The target is an RDD domain-containing protein from Micrococcales; the sequence shown may be one domain of it.

Target sequence: MNKPISPAMHGAIDYGFLATMLTAPSLLRLGRRARIVFALFGITQGALNALTDQPLSIKRLVSFRLHGAIEKSSGPVYLLVPVLAGIPRAPRERAFWLIMGAILVTVYNLTDWNATNTNR

Starting binder, a 72-residue minibinder: MSETERLIAEARRLADELEREAEENGPDSPETLALKVEAGFKANELPIEAIFGGSEEAEAAFYELVERLVDA

Structure prediction before any mutation:
């Protein structure tokens, strides 16, 4: 099994990403600019997930495959925006940024984007 | 009341509750964190409404909500 993350599991992880991005930066005492940047990433990911054809969605306007293409294409934004916000200069902000990025990359690569039944 | 106005009102009510909870019990209390998550889910509805309804009002409310979530 090369792709263990089903559409349902990916959707749950995306909502977990939103929750983490809204809570962990505050708990970690990250600066206001970093907390805003991570909140925007979390909310945007959650909004995309809510519109995606998967079991936990609000509206099924975006196919699961298109969701994956959007996530892949957003990598440069995830790299560039935090750099412009100064996040790499602060050790705790940098660590959170890289850990969450590693999770996103791992989840993306383990997700079955070719699943034929997005109800599961 | 329009769907957009309802969503904005709900978002602001959640932000009010969040700020009260953070002031009373602290920004790291489980109740405050739960309200941040709930308000974040409500914020998702605001961008969706702006896209479908073309509402500058919903977009402005979205940015207000993000700042209040972060600052709570």
């Amino acid at each position: 099994m090369n792709k263990p993350i089903s559409p349902a599991m990916h959707g749950a992880i995306d909502y977990g990403f939103l929750a983490t991005m809204l809570t962990a930066p505050s708990l970690l005492r990250l600066g206001r600019r970093a907390r805003i940047v991570f909140a925007l990433f979390g909310i945007t990911q959650g909004a995309l997930n809510a519109l995606t054809d998967q079991p936990l969605s609000i509206k099924r306007l975006v196919s699961f495959r298109l969701h994956g293409a959007i996530e892949k294409s957003s990598g440069p934004v995830y790299l560039l925006v935090p750099v412009l916000a100064g996040i790499p200069r602060a050790p705790r902000e940098r660590a959170f940024w890289l850990i969450m990025g590693a999770i996103l990359v791992t989840v993306y690569n383990l997700t079955d984007w070719n699943a034929t039944n997005t109800n599961r | 009341m329009s769907e957009t106005e309802r969503l904005i009102a709900e978002a602001r009510r959640l932000a009010d509750e969040l700020e009260r909870e953070a002031e009373e019990n602290g920004p790291d209390s489980p109740e405050t964190l739960a309200l941040k998550v709930e308000a974040g889910f409500k914020a998702n509805e605001l961008p969706i409404e702006a896209i479908f309804g073309g509402s500058e009002e919903a977009e402005a409310a979205f940015y207000e909500l993000v700042e209040r979530l972060v600052d709570a």

Everything said here about structure or binding is computed by a model, and none of it has been measured.

## Trial 1: Leu33→Arg

Leu33 sits in the binder's helix 2, where its greasy side chain rests against Thr23 and Leu27 of the target. The replacement puts a long, positively charged side chain in its place.

This variant is predicted to bind much more weakly, so the starting design remains the parent sequence. Arg33 still lies against target Thr23 and Leu27, so its own contacts do not explain the drop. Changes nearby may contribute: binder Lys36 loses its hydrogen bond to target Ser26, Phe41 loses Leu18 and Ala43 loses Ile43, although Asp28 gains a hydrogen bond to Ser26.

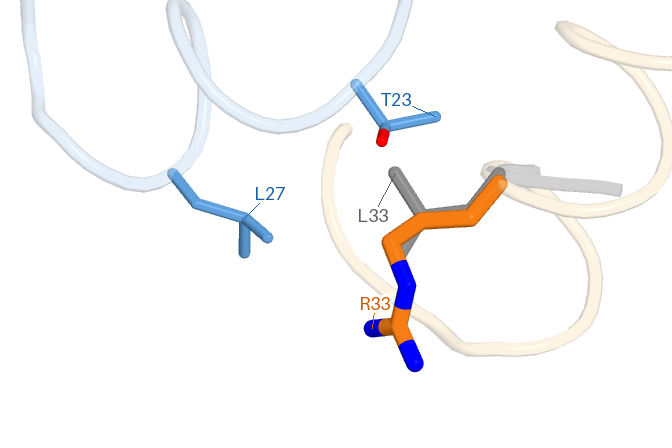
Close-up of Leu33→Arg, with the old side chain in gray, the new one in orange and target residues Thr23 and Leu27 in blue. These views use one predicted model apiece and draw its polar contacts as dashes; the text counts only contacts that most of the models share.

## Trial 2: Ala43→Gly

Ala43, also in helix 2, touches target Ile43 with its single methyl group. Glycine removes that methyl and leaves no side chain at all.

The variant ranks higher than the starting design and becomes the parent sequence. Gly43 has no lasting contact of its own, while binder Ile48 now reaches target Ala47. Two contacts disappear elsewhere, Lys36 with Ser26 and Phe52 with Leu61. The likely benefit is space, since glycine is the smallest residue and lets the surfaces settle differently.

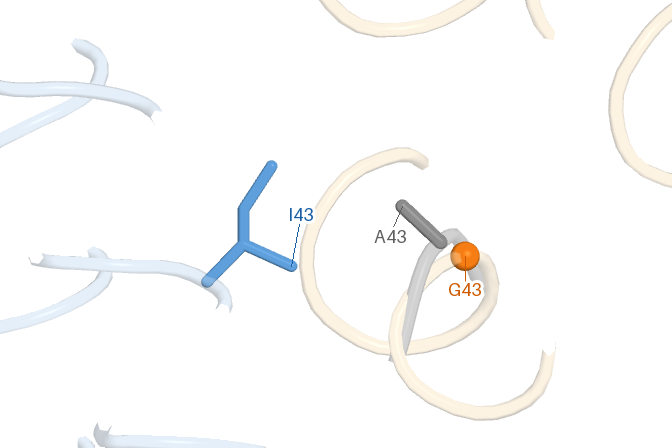
Close-up of Ala43→Gly, with target residue Ile43.

## Trial 3: Leu69→Gln

Leu69 is in the binder's helix 3 and lightly touches target Leu22 and Ile43, both greasy. Glutamine is similar in length but ends in a polar amide.

A large predicted loss follows, and the parent sequence stays as it is. The model no longer places the binder on the target with any certainty, so there are no new contacts to read. A plausible reason is that a polar group gains little beside leucine and isoleucine.

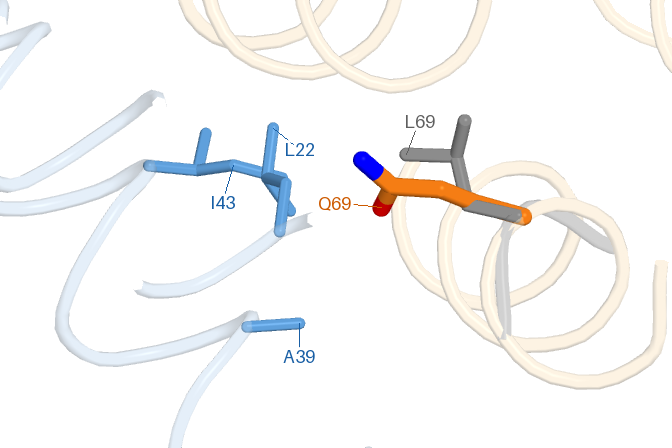
Close-up of Leu69→Gln, with the variant laid onto the earlier design's pose and target residues Leu22, Ala39 and Ile43 drawn.

## Trial 4: Leu33→Ser and Glu67→Arg

Two replacements are made together. In helix 2, Leu33 lies against target Thr23 and Leu27, and serine is smaller and polar. In helix 3, Glu67 comes only lightly into contact with target Arg32, and arginine reverses its charge.

The pair is predicted to diminish binding severely, and neither replacement is kept. No dependable placement emerges for either new side chain. Serine gives up greasy surface and Arg67 would bring positive charge near a positive target residue, so both may hurt, but this trial cannot divide the blame.

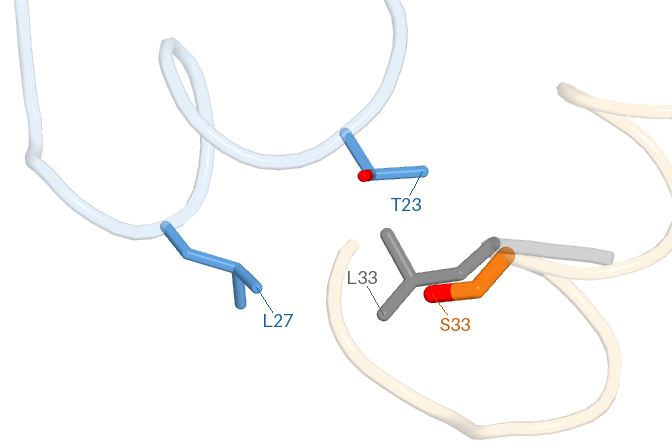
Close-up of Leu33→Ser, with the variant laid onto the earlier design's pose and target residues Thr23 and Leu27 drawn.

## Trial 5: Leu69→Tyr

Position 69 is tested again, from the same light contact between binder Leu69 and target Leu22 and Ile43. Tyrosine brings an aromatic ring and a hydroxyl group.

Here too the variant ranks far lower, leaving the parent sequence unchanged. The modelled interface is again too uncertain to assign contacts to Tyr69. Tyrosine is bulkier than leucine as well as more polar, and either property could be at fault.

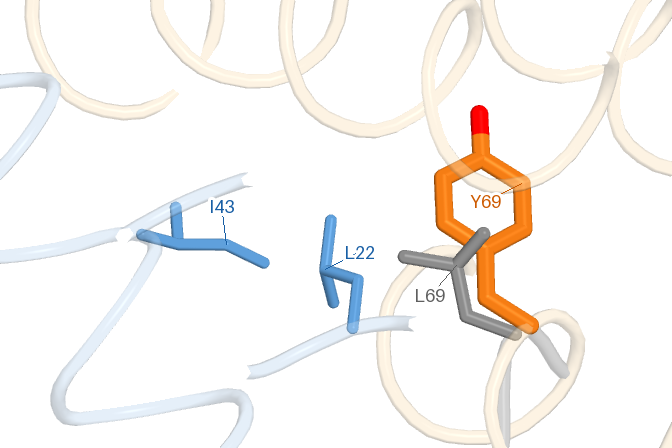
Close-up of Leu69→Tyr, with target residues Leu22 and Ile43.

## Trial 6: Pro47→Gln

Pro47, in helix 2, has only a slight contact with target Ala47. Glutamine replaces its compact ring with a longer, flexible side chain that can form hydrogen bonds.

The variant is predicted to bind more tightly, and it becomes the parent sequence. Gln47 forms a hydrogen bond to target Thr44. Binder Asp28 and Lys36 each gain one to target Ser26, and Asn44 now touches Gly46, while Ile48 loses Ala47. The new bond to Thr44 is the likeliest source of the gain, because proline's side chain cannot make one.

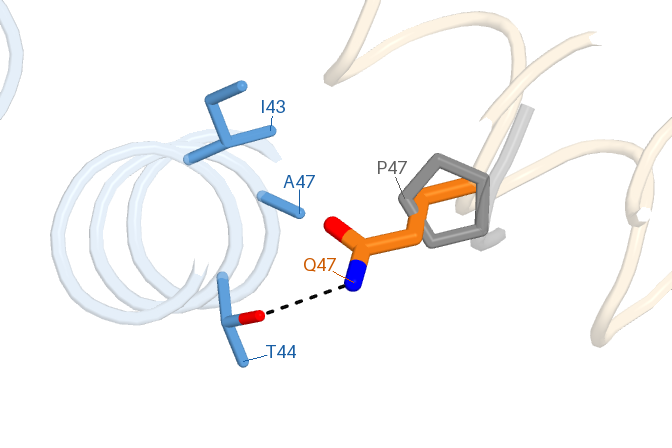
Close-up of Pro47→Gln, with target residues Ile43, Thr44 and Ala47.

## Trial 7: Ile48→Val

Ile48 in helix 2 presses against target Leu51. Valine keeps the branched, greasy character but is one carbon smaller.

This replacement brings a predicted loss, and isoleucine stays in the parent sequence. Val48 still meets Leu51, though the hydrogen bond between binder Asp28 and target Ser26 is gone. The smaller side chain probably covers less of the greasy surface here.

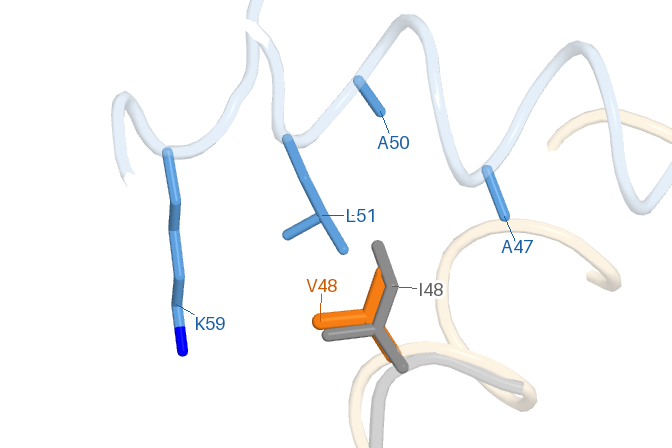
Close-up of Ile48→Val, with target residues Ala47, Ala50, Leu51 and Lys59.

## Trial 8: Phe62→Tyr and Leu69→Glu

Both replacements fall in helix 3. Phe62 rests on target Leu40 and Ile43, and tyrosine adds a hydroxyl to its ring. Leu69 lies against target Leu22, and glutamate adds a negative charge.

Together they are predicted to weaken binding greatly, so the parent sequence keeps both original residues. The model is unsure of the whole arrangement and offers no reliable contacts for Tyr62 or Glu69. A charge beside Leu22 is an unfavorable match, but the effect of Phe62→Tyr alone remains unknown.

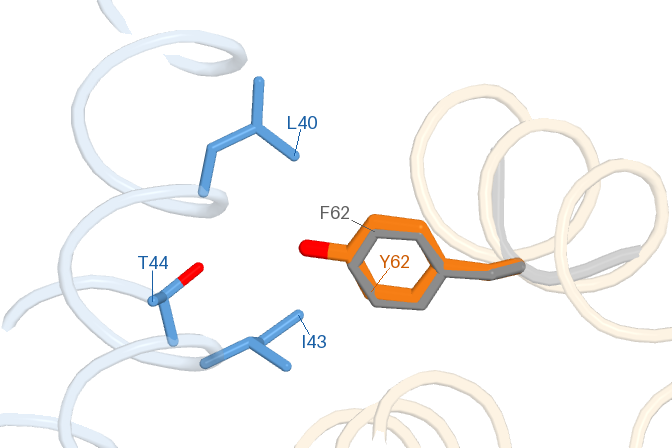
Close-up of Phe62→Tyr, with the variant laid onto the earlier design's pose and target residues Leu40, Ile43 and Thr44 drawn.

## Trial 9: Gly40→Leu

Gly40, in helix 2, passes close to target Leu18, Leu22 and Ile43 with only light contact. Leucine would offer those greasy neighbors a greasy side chain, at the cost of much more bulk.

The variant ranks far lower, and the parent sequence retains glycine. No trustworthy placement of Leu40 results. Since the chemistry matches, size is the likelier problem: there may be no room for a large side chain.

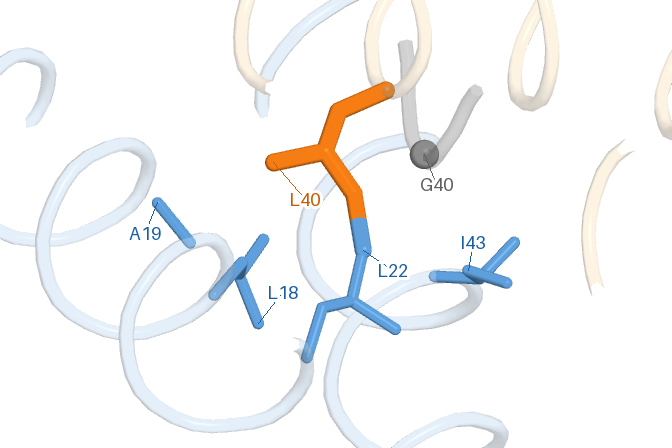
Close-up of Gly40→Leu, with target residues Leu18, Ala19, Leu22 and Ile43.

## Trial 10: Val37→Ile

Val37 in helix 2 sits against target Ala19. Isoleucine extends this greasy side chain by one carbon.

Predicted binding is essentially unchanged, and the parent sequence keeps valine. Ile37 still meets Ala19 and adds a contact with target Thr23. That extra contact appears to be worth little, and the model does not show why.

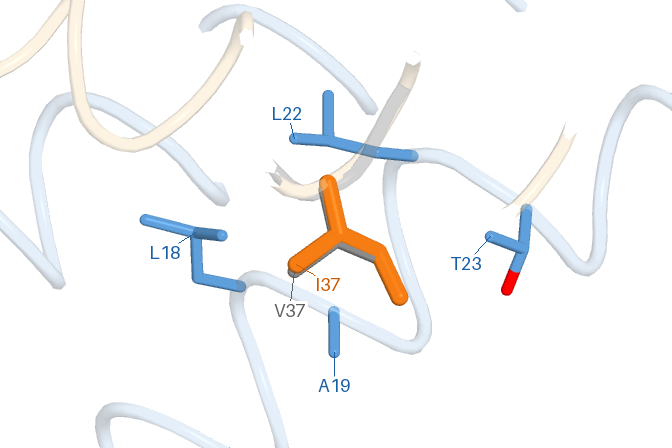
Close-up of Val37→Ile, with target residues Leu18, Ala19, Leu22 and Thr23.

## Trial 11: Gly43→Ala

Gly43, which entered the parent sequence in trial 2, lies only lightly against target Ile43. This replacement returns the methyl group of alanine.

The variant is predicted to bind more weakly, so glycine stays. Ala43 does regain its contact with Ile43, yet the ranking falls. Together with trial 2, this suggests that even one methyl group takes up space better left free.

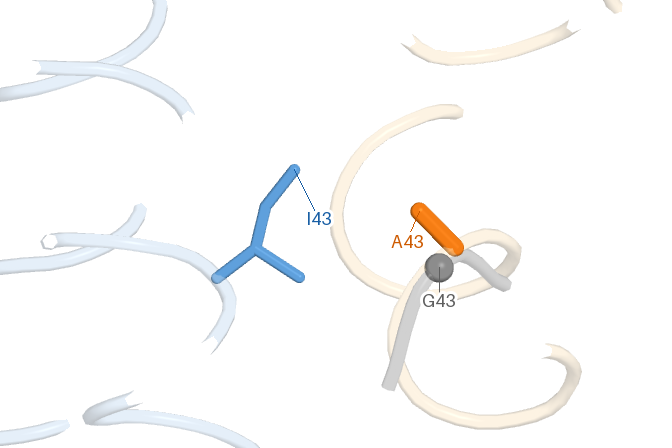
Close-up of Gly43→Ala, with target residue Ile43.

## Trial 12: Asn44→Ala

Asn44 in helix 2 touches target Gly46 and Ala47, and its side chain hydrogen-bonds to the backbone of Ala47. Alanine is smaller and nonpolar, and its side chain cannot form that bond.

The replacement is predicted to boost binding and passes into the parent sequence. Ala44 keeps its contact with target Ala47; nearby, binder Gln47 now also lies against Thr44, and Ile48 meets Ala47. A small, nonpolar side chain probably suits the alanine it faces well enough to outweigh the lost hydrogen bond.

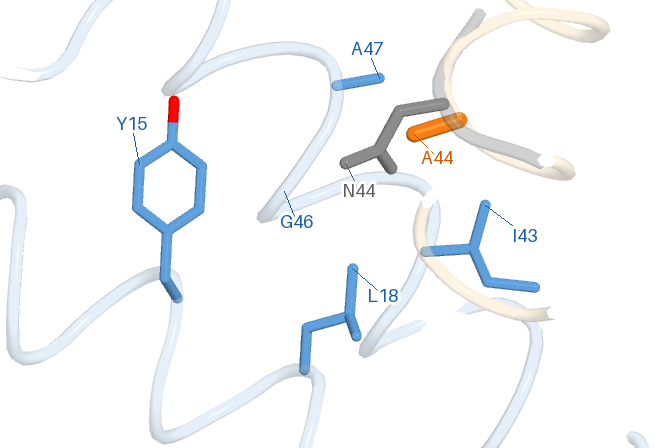
Close-up of Asn44→Ala, with target residues Tyr15, Leu18, Ile43, Gly46 and Ala47.

## Trial 13: Thr4→Ser

Thr4 lies in the binder's helix 1 and has no lasting contact with the target. Serine keeps the hydroxyl and drops a methyl group.

The variant ranks level with the parent sequence, which is left alone. Ser4 makes no lasting contact either, so a neutral result is what its position would suggest.

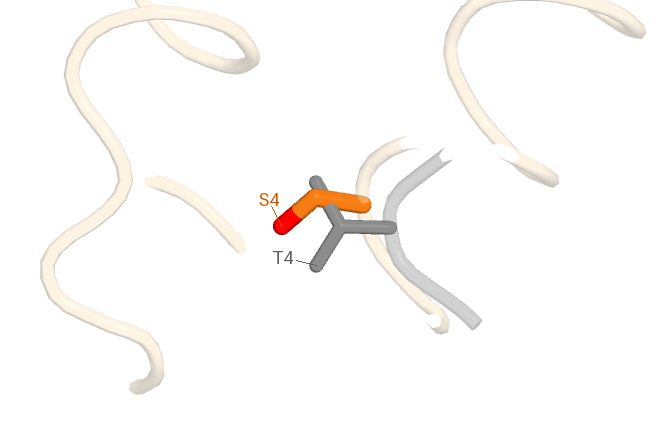
Close-up of Thr4→Ser, where no target residue is close enough to be drawn.

## Trial 14: Leu18→Ala and Leu33→Arg

Two replacements are combined. The binder's own Leu18, in helix 1, has no lasting contact with the target, and alanine shortens it. Leu33, in helix 2, meets target Thr23 and Leu27, and arginine is tried there again, now alongside the changes at positions 43, 44 and 47.

This pair brings a predicted gain, and both replacements join the parent sequence. Arg33 again lies against Thr23 and Leu27, and binder Asp28 now touches Ser26. Lys36 loses its hydrogen bond to Ser26, and Leu69 its contact with Leu22. The contacts do not explain why arginine fares better here than in trial 1: Leu18→Ala, the altered background or both could be responsible.

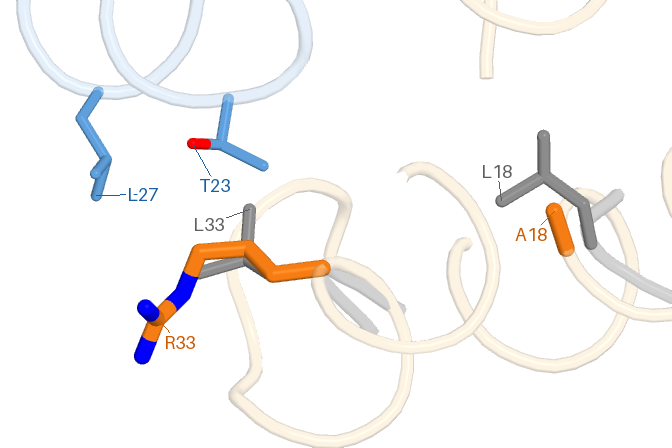
Close-up of Leu33→Arg, made together with Leu18→Ala, with target residues Thr23 and Leu27.

## Trial 15: Phe41→Val

Phe41 in helix 2 lays its aromatic ring against target Tyr15 and Leu18. Valine is also greasy, but much smaller and without a ring.

Binding is predicted to weaken, and phenylalanine remains in the parent sequence. Val41 loses Tyr15 and keeps only a faint touch on Leu18. The lost size and aromatic surface probably account for this.

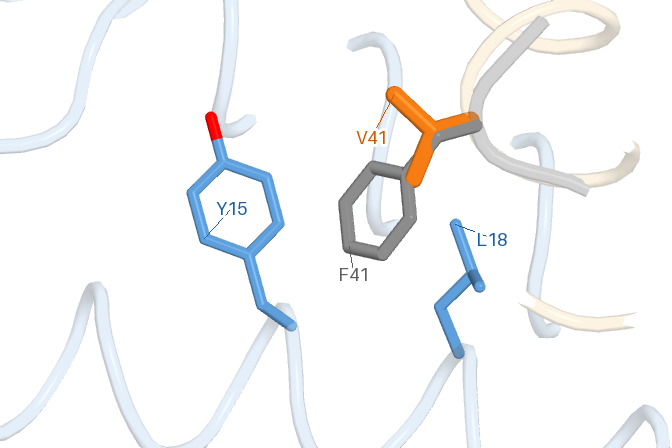
Close-up of Phe41→Val, with target residues Tyr15 and Leu18.

## Trial 16: Asp28→Trp

Asp28 sits in a loop of the binder. It hydrogen-bonds to target Ser26, touches Ser26 and Leu27, and forms a salt bridge with Arg29. Tryptophan is large and aromatic, and carries no charge.

The variant ranks lower, so aspartate is retained. Trp28 hydrogen-bonds to Ser26, including its backbone, and lies against Ser26, Leu27 and Arg29. With so much contact preserved, the missing charge pair with Arg29 is the likeliest reason.

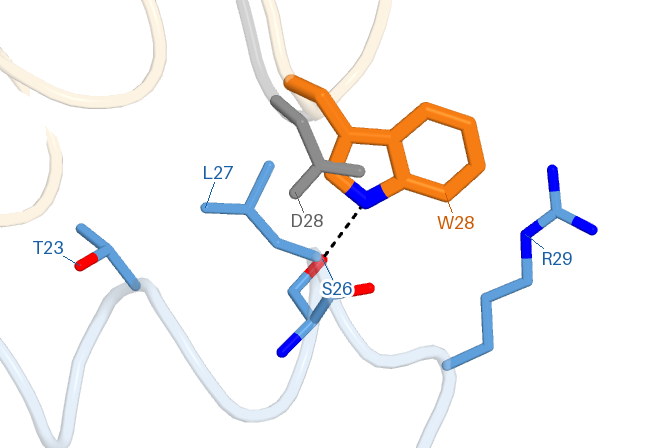
Close-up of Asp28→Trp, with target residues Thr23, Ser26, Leu27 and Arg29.

## The final design

The best design overall is the variant from trial 14, which is predicted to bind far more tightly than the starting design. It carries Leu18→Ala, Leu33→Arg, Ala43→Gly, Asn44→Ala and Pro47→Gln.

Final binder: MSETERLIAEARRLADEAEREAEENGPDSPETRALKVEAGFKGAELQIEAIFGGSEEAEAAFYELVERLVDA

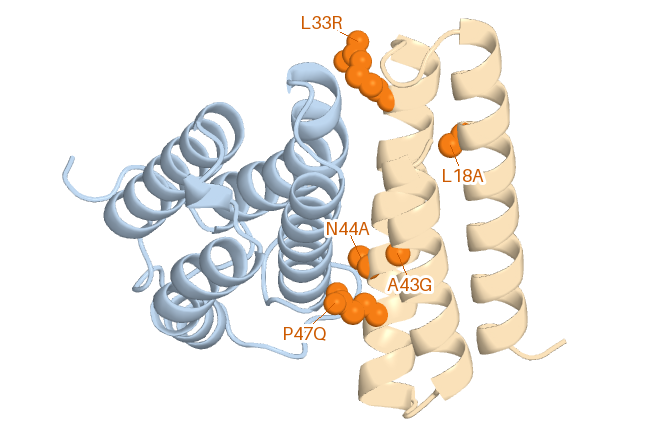
The whole final complex, with the target in pale blue, the binder in pale orange and the side chains that differ from the start as orange spheres.

## What this target wants from a binder

The predictions favor a helix 2 that presents greasy side chains of the right size. Phe41 should stay large and aromatic against target Tyr15 and Leu18, and Ile48 should keep its full size against Leu51. Position 37 accepts valine or isoleucine equally well beside Ala19.

Between these, less is more. Glycine is favored at position 43 and alanine at 44, and leucine in place of Gly40 is heavily disfavored. At position 47, a side chain that can hydrogen-bond to target Thr44 is preferred to proline.

In helix 3, Leu69 should be left alone: glutamine and tyrosine each bring a large predicted loss, and glutamate fails in a pair. Phe62 and Val66 cover target Leu40, with Phe62 also reaching Ile43, but neither has been tested by itself.

Charge helps at the edges. Asp28 pairs with target Arg29, and losing its charge is costly even when contact is kept. Asp71 pairs with Arg32 and is worth preserving, though untested. Position 33 stays open: arginine ranks poorly in the starting design but well later, alongside Leu18→Ala, so it is best judged in the background where it will be used.